Designing a minibinder against an Nmd3 N-terminal domain-containing protein

Target, an Nmd3 N-terminal domain-containing protein from a Candidatus Woesearchaeota archaeon: MVKSIEGKHIEYYEAILQLREITDEILEFVEKEIKKAQIHVAKIKEVVNGYDFYLADNSFTRQLGRKLQGKFYGEVLLTTSLVGRKKDKDLHRFTVLFRGINYSKGDLVEYRGEKYLVRGLGQEILLQQPETGRKVNVKWKNNREVKKRSS

Starting binder, 63 residues: QITIELYFSDSLQFFVIRLIRLLRRGGIDRDLFFDFLRKIRESGDERTERIERELLEAFRRSR

The predicted pose of the binder on its target:
């Protein structure tokens, strides 16, 4: 029995964790955190290149998003939506997206039509053109524009 | 392509996800695949019939 659904239907959820472009290691981490916190998972939906986890606890899901960002390279996006009202209180659903990456330091990537080497992964993605030495910092919110190349 | 909604216990949910990932990568052994299906059936969760059919369908396509 998990404590987050006490007194609620087994389909109850408050938040959605969206995982995209993840590894088995990231999935194992998510499983470990959910089990440690005893968070009920109302359902899981497989989507292209990922999974949507329907979780019974908003605070846990937001915290898990921050843990994913701190432990793995990738984009984290938090959105909220108003889903109703009860007794003059707004009811909100949190959606946390974690989108991983398939490149690492030293890889050749394409960004906005030009080729770069990945020089660093940290607060931002640091890219450098091999032919000019010109550097560009890419914010994680724009990581989908960075595409791995083999040559 | 499986689109899966999992309403099982949390341990079964992650077990099924691992199986889906193995199927997507291809090359899962026939005996191993049916061992996994047996474990899903033996879980005692009444809601597994649909996922068993979907996993079988995905296995056939992966061959």
């Amino acid at each position: 029995m998990v404590k987050s659904i006490e007194g609620k239907h087994i389909e109850y959820y408050e938040a959605i964790l969206q995982l995209r472009e993840i590894t088995d290691e990231i999935l194992e981490f998510v499983e470990k955190e959910i089990k440690k916190a005893q968070i009920h998972v109302a359902k899981i939906k497989e989507v292209v290149n990922g999974y949507d986890f329907y979780l019974a606890d908003n605070s846990f899901t937001r915290q898990l998003g921050r843990k994913l960002q701190g432990k793995f390279y990738g984009e984290v996006l938090l959105t909220t939506s108003l889903v109703g009202r009860k007794k003059d209180k707004d009811l909100h659903r949190f959606t946390v997206l974690f989108r991983g990456i398939n490149y690492s330091k030293g890889d050749l990537v394409e960004y906005r039509g030009e080729k770069y080497l990945v020089r660093g992964l940290g607060q931002e993605i640091l890219l450098q053109q091999p032919e000019t030495g010109r550097k560009v910092n890419v914010k994680w919110k724009n990581n989908r524009e960075v595409k791995k190349r083999s040559s | 392509q499986i689109t899966i909604e999992l309403y099982f216990s949390d341990s079964l949910q992650f077990f099924v996800i691992r199986l889906i990932r193995l199927l997507r990568r291809g090359g899962i052994d026939r005996d191993l695949f049916f061992d996994f299906l047996r474990k899903i059936r033996e879980s005692g969760d009444e809601r597994t019939e649909r996922i068993e059919r979907e996993l079988l369908e995905a296995f056939r396509r992966s061959r």

The target site combined a helix bearing D24, L27 and E31 with strands bearing I44, E46, Y51 and F53. The binder's first strand paired with the backbone of target I44 and E46. Its first helix laid F14 and I17 on a largely hydrophobic patch, while R18, R21, R24 and R25 formed salt bridges with the target's acidic residues.

All structures and binding effects here were computed, not measured, and may be mistaken. Each mutant was built from and compared with the reference, the best design up to that point. Residues belong to the binder unless marked as the target's.

1. Changing I to M at position 2, I to L at position 17 and R to N at position 25 had a strongly negative predicted effect. I17 had touched target L27, I44, Y51 and F53, and R25 had paired with target D24. The mutant could not be placed reliably, and no single mutation could be blamed.

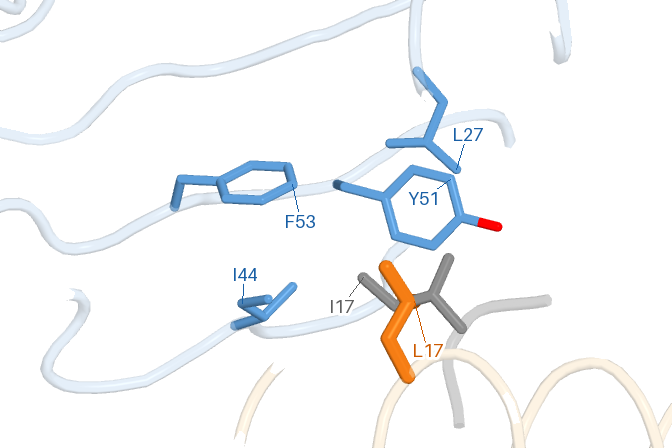
I to L at position 17, with the old side chain gray, the new one orange and target L27, I44, Y51 and F53 blue. These views use one predicted model apiece and draw its polar contacts as dashes; only those that persist from model to model count as bonds in the text.

2. With T to R at position 3, L to I at position 6 and I to V at position 17, the design was expected to bind more strongly and became the reference. T3 had only grazed target E46, whereas R3 hydrogen-bonded to its backbone and lay along target E46, V47 and V48, perhaps extending the strand pairing. I6 still paired with target I44, and V17 kept its hydrophobic partners except target F53.

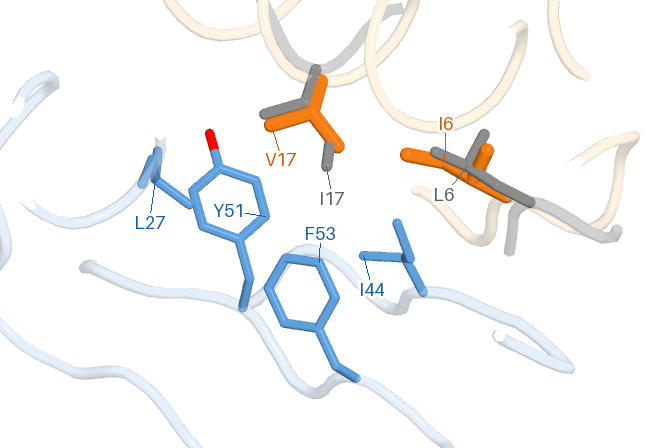
I to V at position 17 and L to I at position 6, with target L27, I44, Y51 and F53.

3. Y to F at position 7 left predicted binding about the same, and the reference stood. Either ring rested against target K43 from this loop position, suggesting that the hydroxyl contributed little.

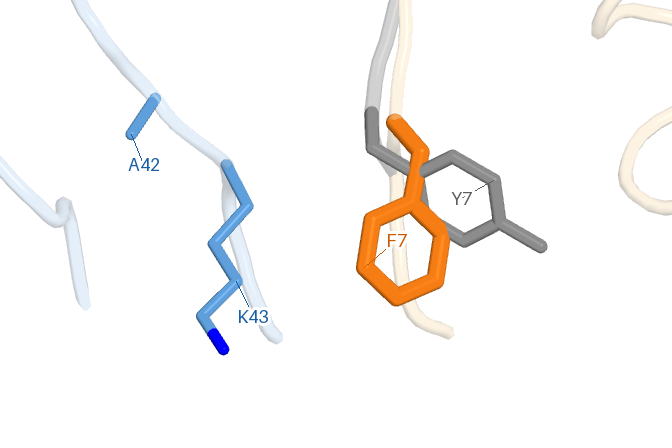
Y to F at position 7, beside target A42 and K43.

4. F to Y at position 14 made the design much less likely to bind, by the model. F14 had sat against target E31 and F53, but the mutant had no dependable pose. The added hydroxyl may have been costly to bury there.

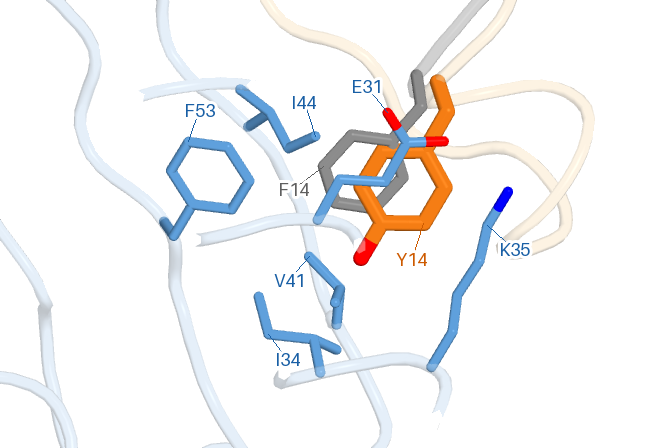
F to Y at position 14, among target E31, I34, K35 and F53.

5. For R to Y at position 24, the predicted effect was negative. Arginine had reached from the helix to form a salt bridge with target E46, while tyrosine found no lasting partner. The positive charge probably mattered.

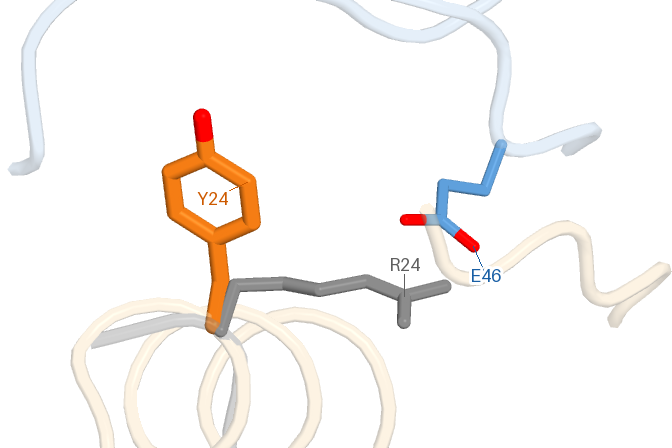
R to Y at position 24, near target E46.

6. V to F at position 17 was expected to give a far weaker binder. Valine had nestled against target L27, I44 and Y51, and no reliable complex emerged with phenylalanine. The ring was plausibly too large for that space.

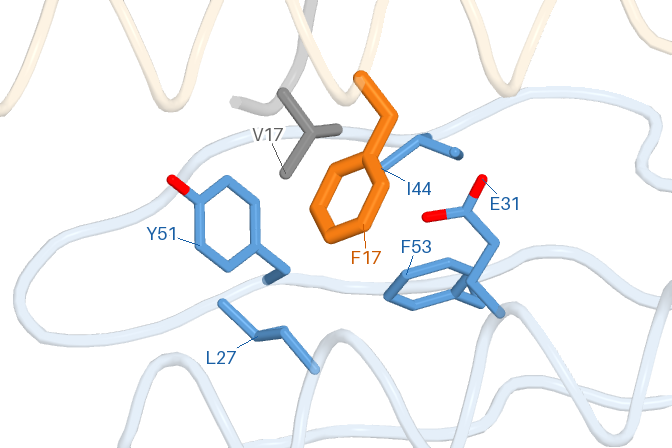
V to F at position 17, with target L27, I44, Y51 and F53.

7. Together, I to W at position 4, D to E at position 10 and F to R at position 14 made binding far less likely, by the model. I4 had paired with the backbone of target E46, and D10 had skimmed the target's I39 to V41 loop. Putting a charge where F14 met target F53 was a plausible cause, though the pose was uncertain and the mutations were not separated.

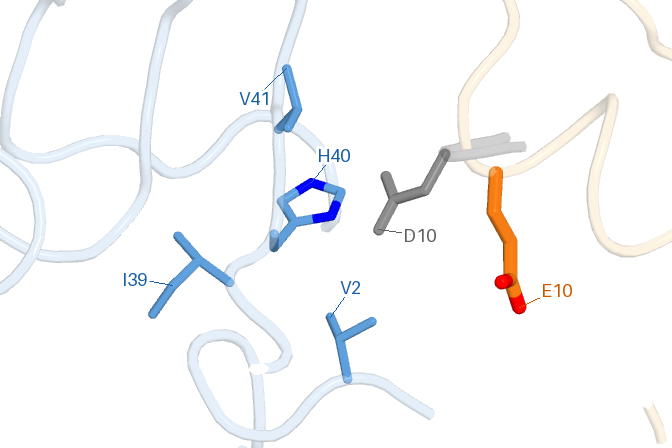
D to E at position 10, overlaid on the reference pose near target I39, H40 and V41.

8. Q to K at position 13, F to Y at position 14 and R to K at position 25 had a negative predicted effect. K13 preserved the hydrogen bond to the backbone of target V41, and K25 the salt bridge to target D24. This time Y14 could be placed, but it touched target K35 instead of F53, again suggesting a poor fit to the hydrophobic patch.

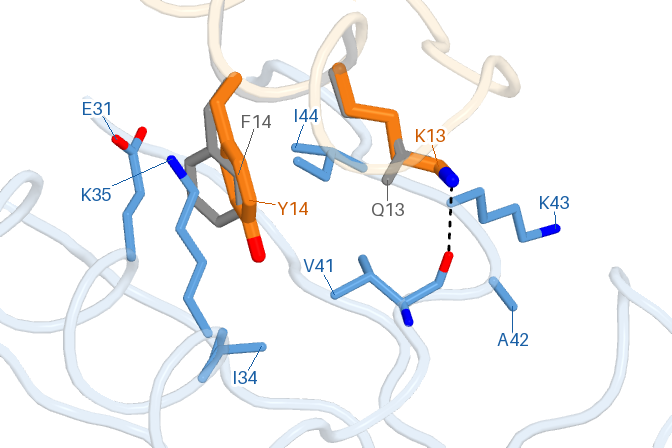
Q to K at position 13 and F to Y at position 14, with target E31, K35, V41 and K43.

9. With F to L at position 14, the expected binding was much weaker. Leucine stayed against target E31 but exchanged target F53 for K35. Hydrophobicity alone seemed insufficient, perhaps because a flat ring met target F53 better.

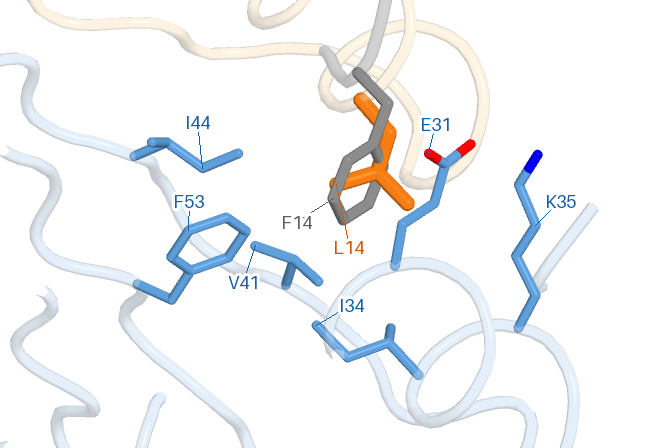
F to L at position 14, among target E31, K35 and F53.

10. The predicted effect of D to H at position 10, Q to K at position 13 and R to I at position 18 was strongly negative. Isoleucine could not replace the salt bridge from R18 to target E31, but without a trustworthy pose the cause remained open.

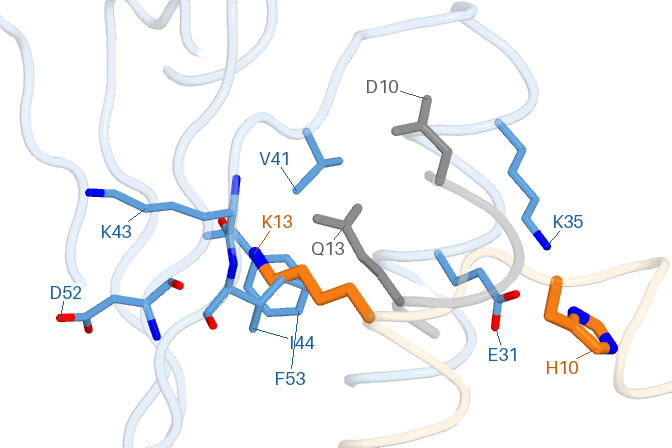
D to H at position 10 and Q to K at position 13, overlaid on the reference pose with target E31, V41, K43 and I44.

11. R to M at position 21, D to S at position 29 and F to E at position 34 made binding more likely, by the model, and all three were carried forward. M21 gave up a salt bridge to target D24 but stayed against target Y51. I20 also reached target Y51, and F14 and R18 reached target L27, suggesting a more snugly seated helix. Positions 29 and 34 made no persistent target contact before or after.

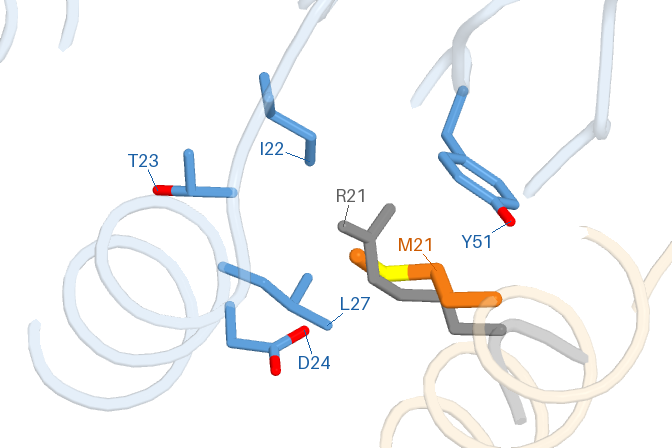
R to M at position 21, beside target I22, D24, L27 and Y51.

12. The mutant with I to R at position 4, Q to V at position 13 and R to K at position 18 was expected to bind far more weakly. R4 added a salt bridge to target E46, and K18 kept the one to target E31. However, V13 lost the hydrogen bond to target V41, and I20 left target E46 and Y51. The new charge pair may have come at the expense of helix packing.

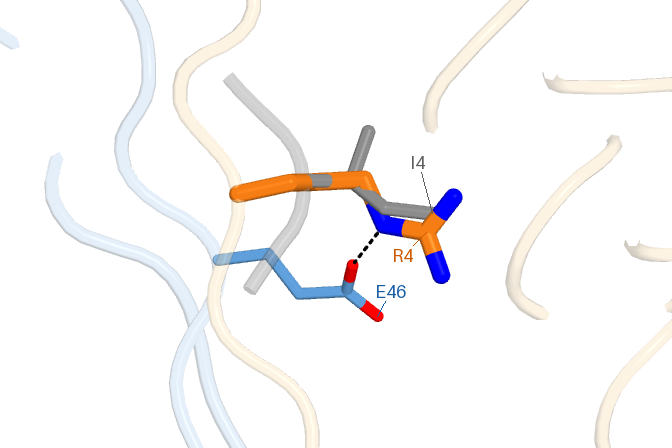
I to R at position 4, beside target E46.

13. F to L at position 8 and Q to A at position 13 had a positive predicted effect, giving a new reference. Neither residue at position 8 engaged the target steadily. A13 lost the hydrogen bond to target V41 and merely brushed target I44, while E5 lost a salt bridge to target K45. F14 gained target V30, but the contacts did not clearly explain the improvement.

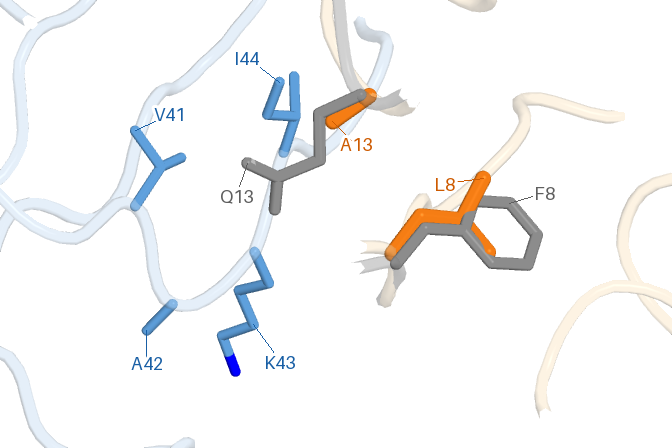
Q to A at position 13 and F to L at position 8, with target V41, K43 and I44.

14. After I to Q at position 6, I to M at position 20 and R to N at position 24, the model found binding much less likely. Q6 kept the backbone pairing with target I44 but no longer packed against it, while M20 retained the same partners. N24 replaced the salt bridge with hydrogen bonds to target E46 and Y51. Lost hydrophobic contact and lost charge could both have contributed.

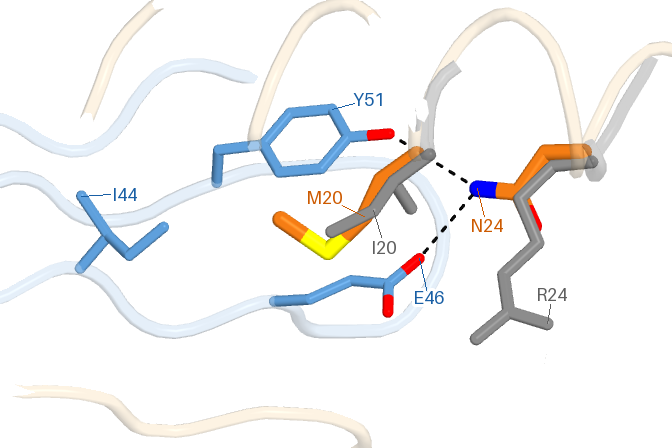
I to M at position 20 and R to N at position 24, with target I44, E46 and Y51.

15. R to Y at position 3, I to P at position 4 and D to P at position 10 were expected to weaken binding greatly. Y3 touched target E46 and P10 touched target I34, but the strand's hydrogen bonds to target E46 and I44 disappeared, as did the bond from D10 to target V41. Proline has no backbone NH, so P4 probably disrupted the pairing.

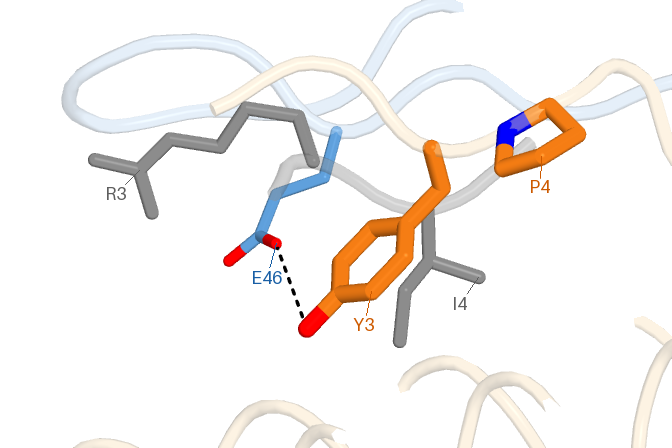
R to Y at position 3 and I to P at position 4 near target E46, with the reference overlaid on the mutant's pose.

16. Combining F to L at position 14, M to S at position 21 and R to K at position 25 had a large negative predicted effect. F14 had contacted target L27, V30, E31, I34 and F53, whereas L14 reached only target K35 and F53. S21 hydrogen-bonded to target D24 and K25 kept its salt bridge, but positions 20 and 21 both lost target Y51. Reduced hydrophobic packing was the likely cost.

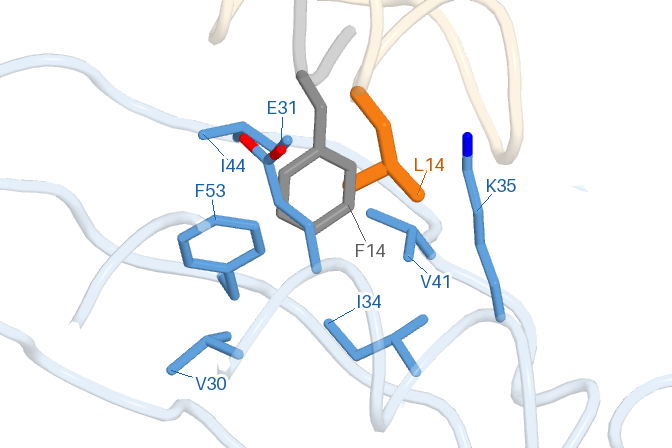
F to L at position 14, with target V30, E31, I34, K35 and F53.

17. D to N at position 10 was expected to give a stronger binder and was kept. Aspartate had hydrogen-bonded to the backbone of target V41, and asparagine bonded to that of target I39 as well. Its amide can donate as well as accept hydrogen bonds, which probably suited this loop.

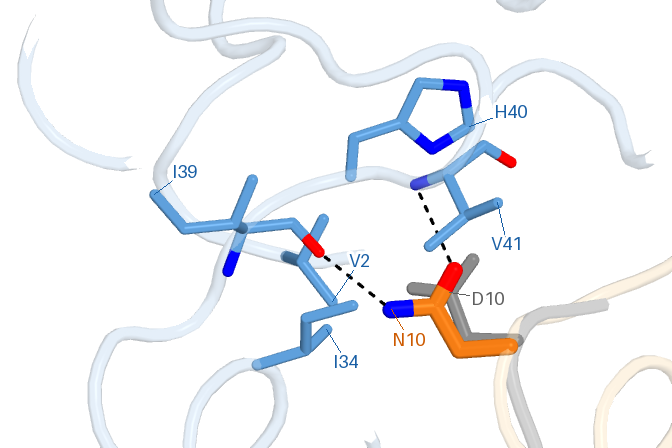
D to N at position 10, beside target I39, H40 and V41.

Mutant 17 was the best design overall and, by the model, far more likely to bind than the start. It also carried the mutations of mutants 2, 11 and 13.

Final binder: QIRIEIYLSNSLAFFVVRLIMLLRRGGISRDLFEDFLRKIRESGDERTERIERELLEAFRRSR

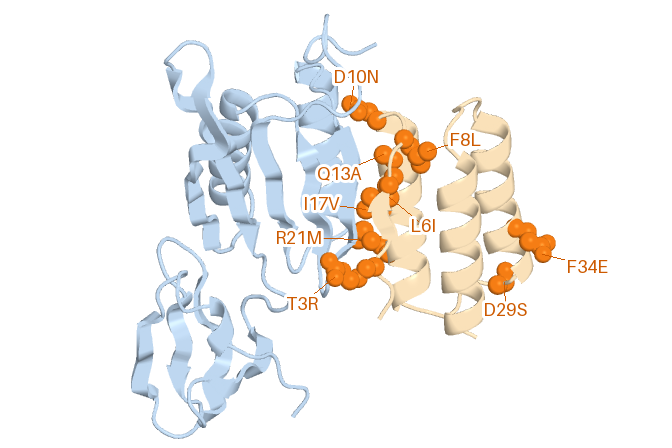
The final complex, with the target pale blue, the binder pale orange and side chains that differ from the start as orange spheres.

The predictions favored a binder whose strand paired with target E46 and I44 through positions 4 and 6, with a hydrophobic side chain at 6. On the helix, they favored phenylalanine at 14 against target F53, a compact aliphatic residue at 17, and nonpolar residues at 20 and 21 over target Y51. Around that core, they favored asparagine at 10 for the target's loop backbone and arginine at 24 for target E46, with R18 and R25 retained opposite target E31 and D24. The clearest things to avoid were tyrosine or leucine at 14, phenylalanine at 17 and tyrosine at 24. Proline in the strand and polar replacements such as Q6 or S21 also looked unfavorable, though these were tested only alongside other mutations.